# Antibody substitutions against a GP-PDE domain-containing protein

The site on this GP-PDE domain-containing protein posed a problem of mixed chemistry. Aromatic rings and prolines, which favor nonpolar partners, lay among amides and charged groups, which are costly to bury without hydrogen bonds. All structures and outcomes described here were computed, and real binding may differ.

Target sequence: MRLIAHRGNINGSHAQLENDPSYIIAALQKGYDVEVDVWYKNTQWFLGHDKPLFPVSIEFLKTEGLWCHAKNLQALENMLYTNINCFWHQHDYYTLTSSGIIWTYPTRPICKQSIIVCHTLEETVKMSTQNIWGICSDYVEKIENVCRI

Starting antibody Fv: VH: DVQLQESGPSLVKPSQTLSLTCSVTGDSITNGVWSWIRKFPGNRLEYMGYVVFDGNTGYNPSLKSRISITRDTSKNQYYLDLNSVTTEDTATYYCANYEGFYWGQGTLVTVSA VL: DIVLTQSPATLSVTPGNSVSLSCRASQSINKFLHWYQQKSHESPRLLIKYASTLESGIPSRFRGRGRGTRFRLSINSVETEDFGMYFCQQNLLSIQTFGGGTKLEIK

Co-folded model of the target and the binder:
């Protein structure tokens, strides 16, 4: 299964580092995929959960292993136009990513094609034994040995 | 095409504020992120910081508390203020877009008594 | 902070010979490394973006390669117009950094 570092976190939430481009690259270097929060405003790309924080190039968003969570409609539209791996998800049980994977809200039913979002270490460990496509979590490093990937 | 031009004084006294203007033509400064960069004697380049169209900024930690970058979208200009200058702030100052594809001509600012 | 270390500091070459300039990053920057040329009394000129992409209008004798922490700029058959300063720059972080530069000078 794929292990996806939520906002670059691998061993717990680090709020000041979340969505920081160098933090994301470090997680990719360790072999994790990474979920990032993406904004497009006034022809400029940014990463950030609650608001645009880190200016980035479109070339950054094309980096292999990124799962780009669009935070505004303009980001979603422009990522689809340029074939970036992206999705739109708020509170619905499911969304389909642009790559055809089922992005799944925490605690909701899962299937083989699911990436499940886990908010806690306990949820992450519980999901690590399931037959699913991937896990998005702040705690992916803690389950790497359990998943034997 | 996008063109940037720096303007401001060429001589500033120590302890004063260095103030520069970047005038942008060929695009609106509401499109993108805009930077200040300086080159010291001896050819060392230092990225100073940026301003986003919404007024948010990022500053080089070595300059924090002394630097302010602002913009005026109605004039299509953005500005550098560097407080409490010393002779070590003598440099050629450039404005540039964040990606570094467009640069101004540069303006030499000398800090001396 | 990401530190970029360029070497050599000065490179003397006879026109027609080929050279290679080095840039090393203190941590991985993937491909987010750019090369600039700066001649006396001019602003920096972008040569190579994203480690290996040649900027429009730049002669094909310039070539960039590298990924992660180690990058090189090559100039095949140096021409007299190529002499000047060469800088690498990273833009992975929002606060960018530059290398210390390599001066390419005539032998």
């Amino acid at each position: 299964m794929r292990l996806i570092a939520h906002r670059g976190n691998i061993n717990g939430s680090h709020a000041q580092l979340e969505n920081d481009p160098s933090y994301i690259i470090a997680a990719l270097q360790k072999g994790y995929d990474v979920e990032v929060d993406v904004w497009y405003k006034n022809t400029q790309w940014f990463l950030g959960h609650d608001k645009p924080l880190f200016p980035v190039s479109i070339e950054f968003l094309k980096t292999e292993g990124l799962w780009c969570h669009a935070k505004n409609l303009q980001a979603l539209e422009n990522m689809l136009y340029t074939n970036i791996n992206c999705f739109w998800h708020q509170h619905d049980y499911y969304t389909l990513t642009s790559s055809g994977i089922i992005w799944t809200y925490p605690t909701r039913p899962i299937c083989k094609q699911s990436i499940i979002v886990c908010h806690t270490l306990e949820e992450t460990v519980k999901m690590s034994t399931q037959n699913i496509w991937g896990i998005c979590s702040d705690y992916v490093e803690k389950i790497e040995n359990v998943c034997r990937i | 095409d996008v063109q940037l031009q720096e303007s401001g004084p060429s001589l500033v006294k120590p302890s004063q504020t260095l103030s520069l203007t970047c005038s942008v033509t060929g695009d609106s400064i509401t499109n993108g992120v805009w930077s200040w960069i300086r080159k010291f004697p001896g050819n060392r380049l230092e990225y100073m910081g940026y301003v986003v169209f919404d007024g948010n900024t990022g500053y080089n930690p070595s300059l924090k508390s002394r630097i302010s970058i602002t913009r005026d979208t109605s004039k299509n200009q953005y500005y550098l203020d560097l407080n409490s200058v010393t002779t070590e702030d003598t440099a050629t100052y450039y404005c540039a877009n964040y990606e570094g594809f467009y640069w101004g001509q540069g303006t030499l600012v000398t800090v001396s008594a | 902070d990401i530190v970029l270390t360029q070497s050599p500091a000065t490179l003397s070459v006879t026109p027609g010979n080929s050279v290679s300039l080095s840039c090393r990053a203190s941590q991985s920057i993937n491909k987010f490394l750019h090369w600039y040329q700066q001649k006396s009394h001019e602003s920096p000129r972008l040569l190579i973006k994203y480690a290996s992409t040649l900027e429009s209008g730049i002669p094909s004798r310039f070539r960039g390669r590298g990924r992660g922490t180690r990058f090189r700029l090559s100039i095949n058959s140096v021409e007299t117009e190529d002499f000047g300063m060469y800088f690498c720059q990273q833009n992975l972080l929002s606060i960018q950094t530059f290398g210390g530069g390599t001066k390419l000078e005539i032998k």

Numbering is sequential along each chain. Antibody residues are marked VH or VL, and unmarked residues belong to the target. Each mutant was made from and compared with the current lead, initially the starting Fv.

## VH Val52 to Thr and VH Phe53 to Tyr

In CDR-H2, VH Val52 rested against Phe46, while VH Phe53 covered Lys41, Asn42 and Phe46. Changing them to Thr and Tyr gave a mutant expected to be a weaker binder, and it was dropped. The tyrosine kept its predecessor's contacts, but the threonine only grazed Phe46, and VH Val33 lost Pro55. A polar side chain may have suited Phe46 poorly, although neither substitution was tested alone.

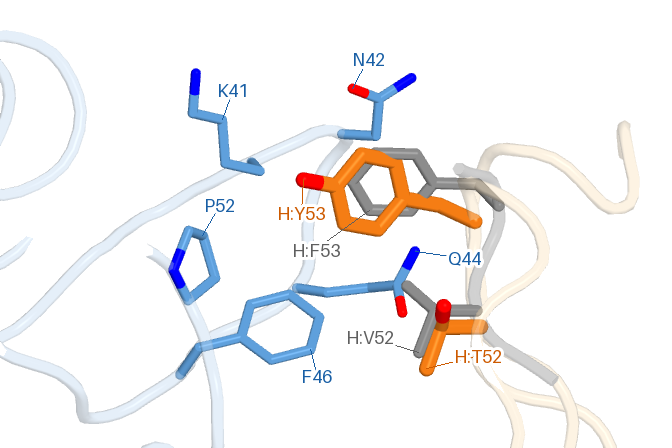
VH Val52 to Thr and VH Phe53 to Tyr near Lys41, Asn42, Gln44 and Phe46, with old side chains gray, new ones orange and target residues blue. Each close-up shows one of several predicted models, with close polar atoms joined by dashes; the description keeps to bonds found in a majority of the models.

## VH Phe53 to Tyr and VH Glu99 to Tyr

The same VH Phe53 substitution was paired with Tyr in place of VH Glu99, a CDR-H3 residue that scarcely reached Gln44. This mutant was expected to be a stronger binder and became the current lead. VH Tyr99 lay against Gln44, Val56 and Ser57, hydrogen bonding to Gln44 and the backbone of the other two. VH Tyr53 preserved the existing contacts, while VH Val33 lost Phe46. The new CDR-H3 contacts were the likelier source of the gain.

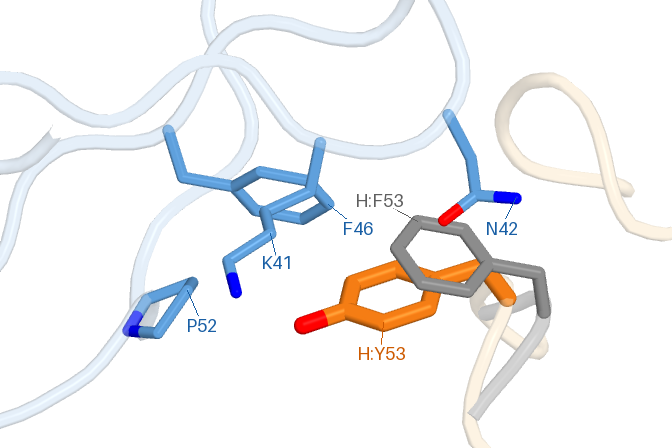
VH Phe53 to Tyr beside Lys41, Asn42, Phe46 and Pro52.

## VH Gly32 to Arg

VH Gly32 in CDR-H1 shared a backbone hydrogen bond with Asn42. With Arg there, a weaker binder was expected, so glycine stayed. The bond disappeared and the arginine merely brushed Gln44, though the VH Asn31 backbone gained a bond to Thr43. A bulky charge without a partner may have been hard to accommodate.

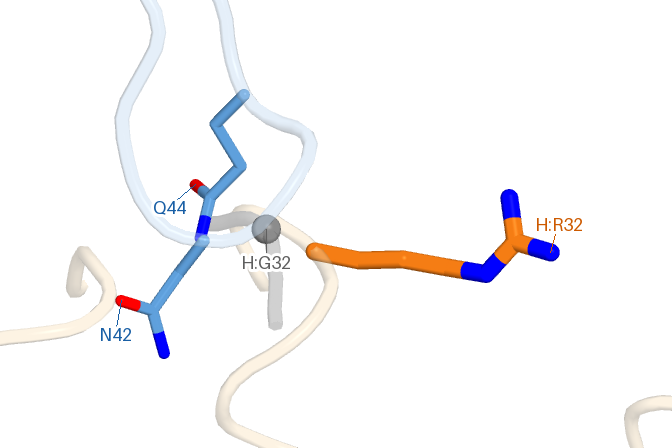
VH Gly32 to Arg near Asn42 and Gln44.

## VH Gly32 to Gln

Gln next replaced the same glycine bonded to Asn42. Predicted binding was about unchanged, and the lead stood. The glutamine hardly met Gln44. Bonds from VH Gly32 and VH Thr30 to Asn42 were lost, as was that from VH Tyr99 to Gln44, but the VH Thr30 and VH Asn31 backbones found Gln44 and Thr43. The loop apparently could trade bonds, so losing the glycine's bond was probably not the whole problem with arginine.

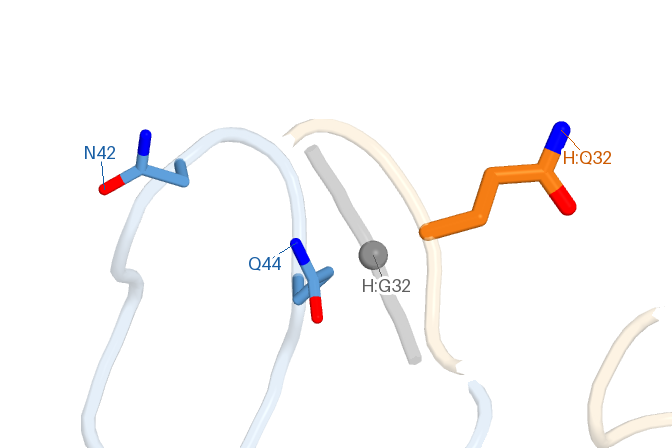
VH Gly32 to Gln near Asn42 and Gln44.

## VH Thr30 to Arg

Arg was substituted for VH Thr30, whose backbone hydrogen bonded to Asn42 from CDR-H1. The result was expected to be a stronger binder and took over as lead. The arginine lost that bond and made only marginal contact with Asn42, so the contacts did not explain the gain.

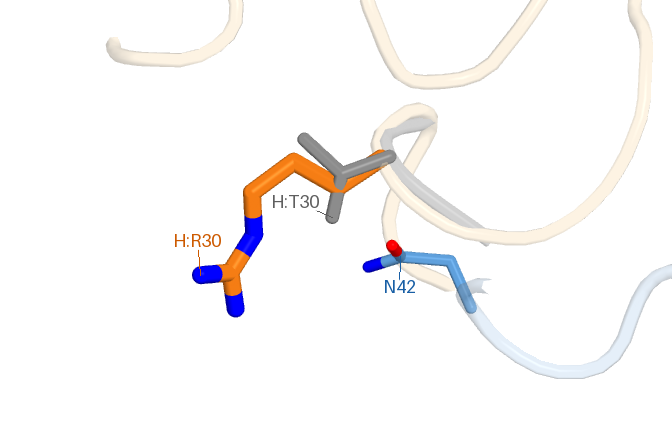
VH Thr30 to Arg beside Asn42.

## VH Arg30 to Thr and VH Tyr99 to Gln

VH Arg30, at the fringe of Asn42, reverted to Thr, while VH Tyr99, which engaged Gln44, Val56 and Ser57, became Gln. The mutant was expected to be a weaker binder and was set aside. The threonine regained its backbone bond, but the glutamine only skimmed Gln44. Both the reversion and the missing ring could have contributed.

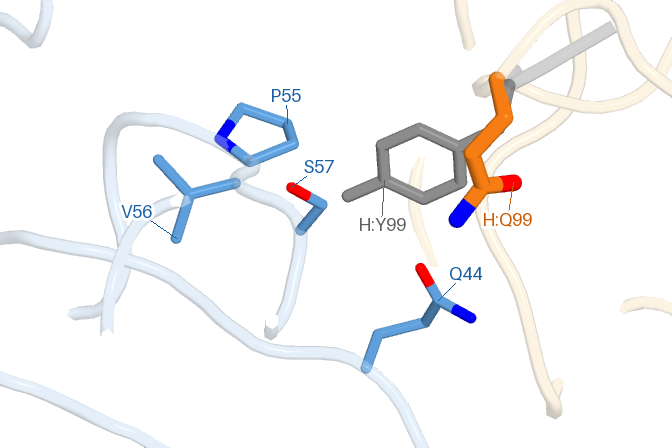
VH Tyr99 to Gln near Gln44, Pro55, Val56 and Ser57.

## VH Tyr99 to Glu

Here VH Tyr99 alone, with its bonds to Gln44 and the Val56–Ser57 loop, reverted to Glu. A weaker binder was again expected, and tyrosine was retained. The glutamate scarcely reached Gln44, and a new contact between VH Asn31 and Thr43 did not compensate. This isolated a benefit of the tyrosine, plausibly its combination of ring surface and hydrogen bonding.

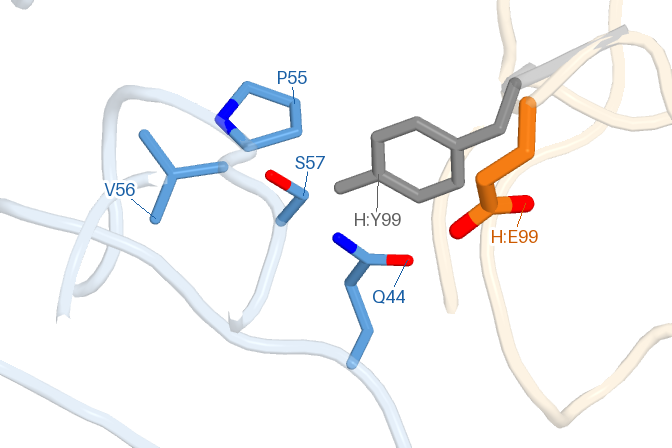
VH Tyr99 to Glu near Gln44, Pro55, Val56 and Ser57.

## VL Leu93 to Ala

VL Leu93 in CDR-L3, by then only lightly touching Asp20 and Ser22, was shortened to Ala. Expected to be a stronger binder, this mutant became the current lead. The alanine just grazed Ser22 and added no contacts. Removing nonpolar bulk from a polar edge may have helped.

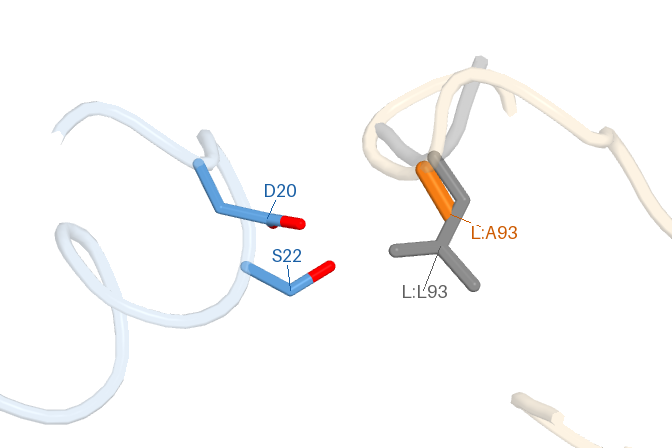
VL Leu93 to Ala near Asp20 and Ser22.

## VL Ala93 to Trp

Trp replaced VL Ala93 and its faint contact with Ser22. The mutant was expected to be a weaker binder, so alanine remained. The indole found no lasting contact with the target, suggesting that this position offered a large side chain nothing to fill.

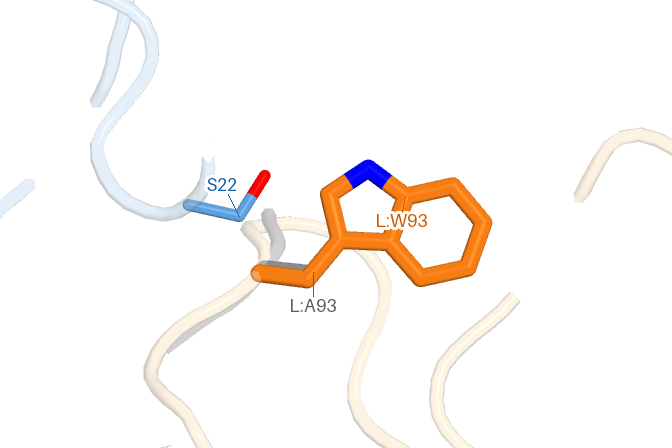
VL Ala93 to Trp near Ser22.

## VH Tyr50 to Leu and VL Ser94 to Asp

VH Tyr50 in CDR-H2, which leaned on Pro55, became Leu, and VL Ser94 in CDR-L3, which skirted Phe54 and Pro55, became Asp. A far weaker binder was expected, and the pair was rejected. The complex could not be modelled reliably, leaving the new contacts unknown. Removing a ring from the proline or placing a charge beside this nonpolar patch could each have been responsible.

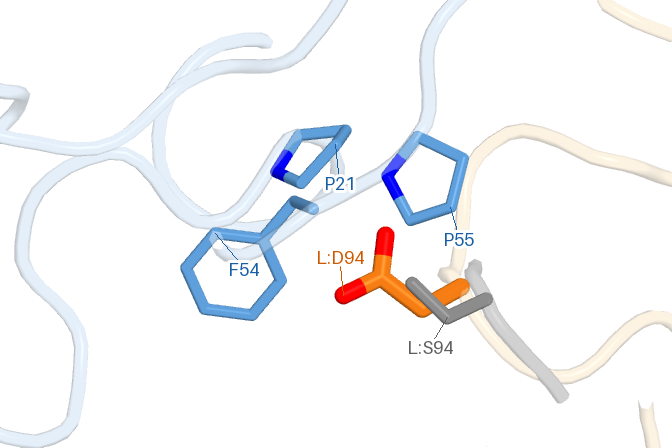
VL Ser94 to Asp near Pro21, Phe54 and Pro55, with the mutant overlaid on the earlier design's pose.

## VH Arg30 to Lys and VH Val33 to Leu

In CDR-H1, Lys replaced VH Arg30 at the edge of Asn42, and Leu replaced VH Val33 against Gln44 and Pro55. The mutant was expected to be a comparable binder and was not adopted. The lysine stayed peripheral, the leucine added Phe46, and the VH Asn31 backbone bonded to Gln44. However, VH Gly32 lost its Asn42 bond and VH Tyr99 lost Gln44, so gains and losses may have cancelled.

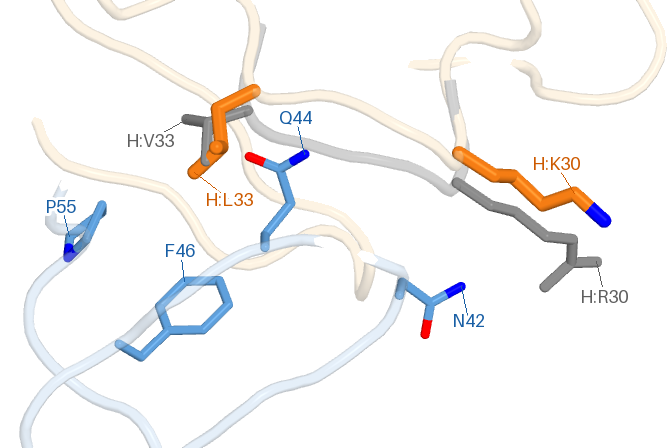
VH Arg30 to Lys and VH Val33 to Leu near Asn42, Gln44, Phe46 and Pro55.

## VL Ala93 to Gly and VL Ser94 to Gly

VL Ala93 and VL Ser94, loosely adjoining Ser22 and the Phe54–Pro55 pair respectively, both became Gly. Expected binding stayed level, leaving the lead in place. VL Gly93 brushed Pro21, Pro55 and Val56, while backbone bonds formed from VL Gly94 to Pro55 and from VH Arg30 to Asn42. These perhaps offset VL Leu92 leaving Phe60 and VH Tyr99 loosening its hold on Val56 and Ser57.

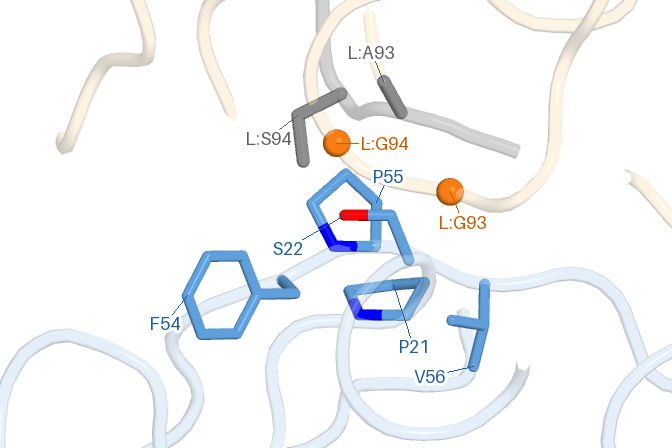
VL Ala93 to Gly and VL Ser94 to Gly near Pro21, Ser22, Phe54, Pro55 and Val56.

## VH Val33 to Ala

VH Val33, in contact with Gln44 and Pro55, was trimmed to Ala. The mutant was expected to be an equivalent binder, and valine was kept. The alanine only grazed Gln44, and VH Tyr99 lost its packing against Gln44 and its Ser57 bond. Side-chain size here seemed to matter little.

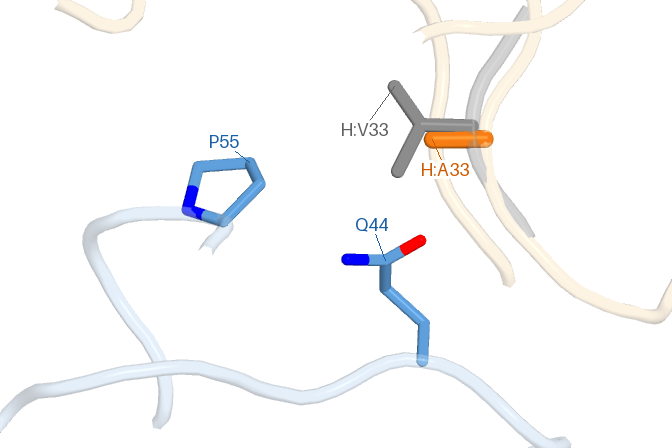
VH Val33 to Ala near Gln44 and Pro55.

## VH Tyr98 to His

His replaced VH Tyr98, which lay against Pro55 from CDR-H3. No real change in binding was predicted, and the lead stood. The histidine made no persistent contact, and VH Val33 also lost Pro55. VH Tyr99 gave up its Gln44 and Ser57 bonds but met Pro55 and bonded to its backbone, possibly compensating.

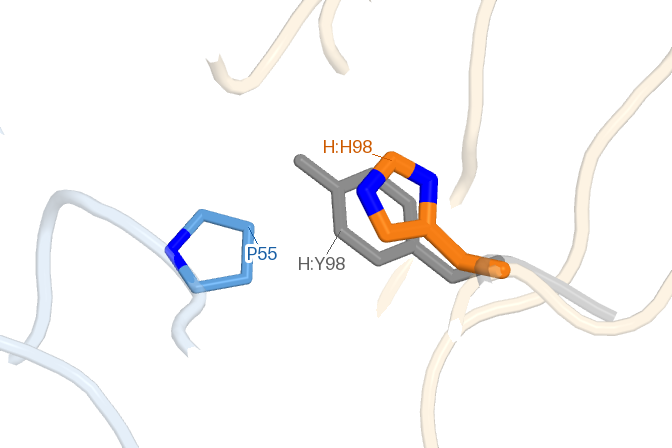
VH Tyr98 to His beside Pro55.

## VH Tyr53 to Lys

VH Tyr53, spanning Lys41, Asn42 and Phe46, was changed to Lys. This was expected to be a weaker binder and was discarded. The lysine retained only a trace of contact with Asn42, and VH Gly32 lost its bond to that residue. A flexible cation was probably a poor replacement for a ring, especially beside Lys41.

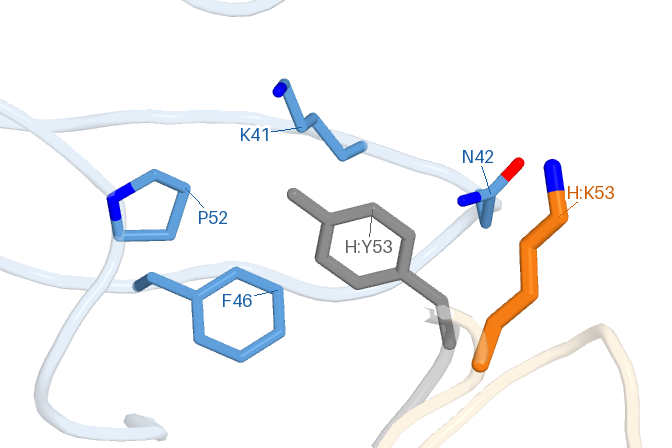
VH Tyr53 to Lys near Lys41, Asn42, Phe46 and Pro52.

## VH Tyr99 to Glu and VL Ala93 to Gly

Glu replaced VH Tyr99, the partner of Gln44, Val56 and Ser57, while Gly replaced VL Ala93 near Ser22. The mutant was expected to be a similar binder and was not carried forward. The glutamate hardly reached Gln44, the glycine had no stable contact, and VL Tyr50 picked up Ser57. Since the glutamate had been unfavorable earlier, the small residues at VL position 93 may have compensated, though the contacts did not clearly show how.

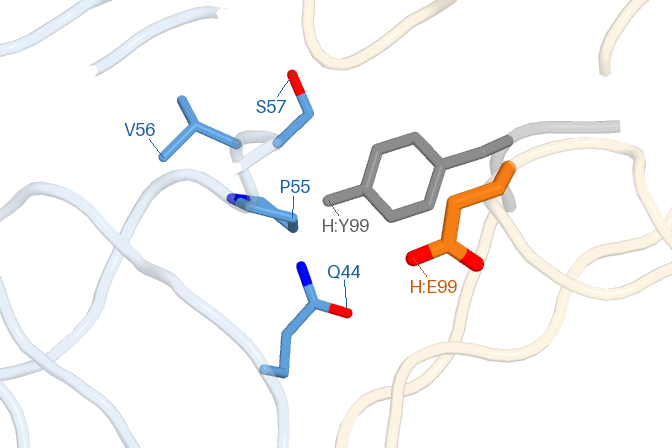
VH Tyr99 to Glu near Gln44, Pro55, Val56 and Ser57.

## VH Tyr50 to Phe and VL Tyr50 to Thr

VH Tyr50, against Pro55, became Phe, and VL Tyr50, against Glu59 from CDR-L2, became Thr. Together they were expected to give a weaker binder, and neither was kept. Both new residues retained those contacts, but the salt bridge from VL Lys31 to Glu59 and the bond from VH Tyr99 to Ser57 vanished. Those indirect losses may explain the decline, which could not be assigned to either substitution.

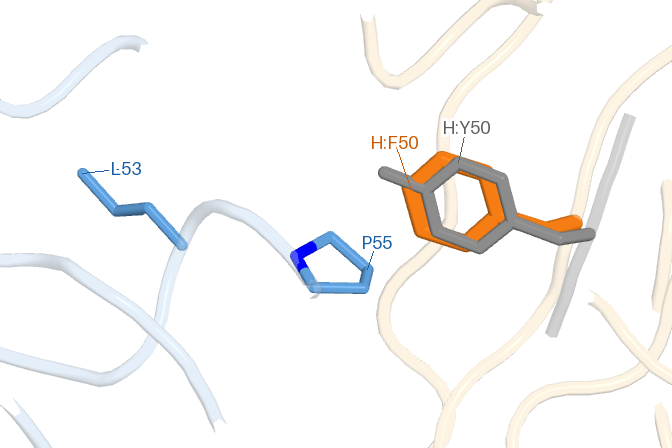
VH Tyr50 to Phe near Leu53 and Pro55.

## The final design and what the target favors

The best design carried VH Thr30 to Arg, VH Phe53 to Tyr, VH Glu99 to Tyr and VL Leu93 to Ala. It was expected to be a far stronger binder than the starting Fv, with a confidently modelled interface.

Final Fv: VH: DVQLQESGPSLVKPSQTLSLTCSVTGDSIRNGVWSWIRKFPGNRLEYMGYVVYDGNTGYNPSLKSRISITRDTSKNQYYLDLNSVTTEDTATYYCANYYGFYWGQGTLVTVSA VL: DIVLTQSPATLSVTPGNSVSLSCRASQSINKFLHWYQQKSHESPRLLIKYASTLESGIPSRFRGRGRGTRFRLSINSVETEDFGMYFCQQNLASIQTFGGGTKLEIK

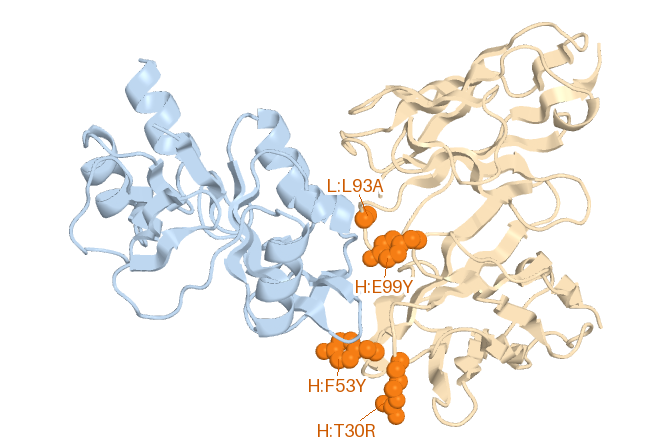
The whole final complex, with the target pale blue, the antibody pale orange and side chains differing from the start as orange spheres.

The predictions favored an aromatic ring at VH position 53 over Lys41, Asn42 and Phe46, and tyrosine at VH position 99 to bridge Gln44 and the Val56–Ser57 backbone, although one double mutant tolerated its loss. They also favored Arg over Thr at VH position 30, for unclear reasons, and a small residue at VL position 93. VH positions 33 and 98 were more permissive.

Nonpolar VH Val52 against Phe46 and both Tyr50 residues, VH against Pro55 and VL against Glu59, appeared worth keeping, though they were changed only in pairs. VL Ser28, VL Asn30, VL Lys31, VL Phe32 and VL Leu92 held the target's helices through a hydrogen bond to Gln29, a salt bridge to Glu59 and packing against residues such as Ile25 and Phe60, but were never varied.

The predictions argued against Arg at VH position 32, Lys at VH position 53, bulk at VL position 93 and, most strongly, combining VH Tyr50 to Leu with VL Ser94 to Asp beside Pro55.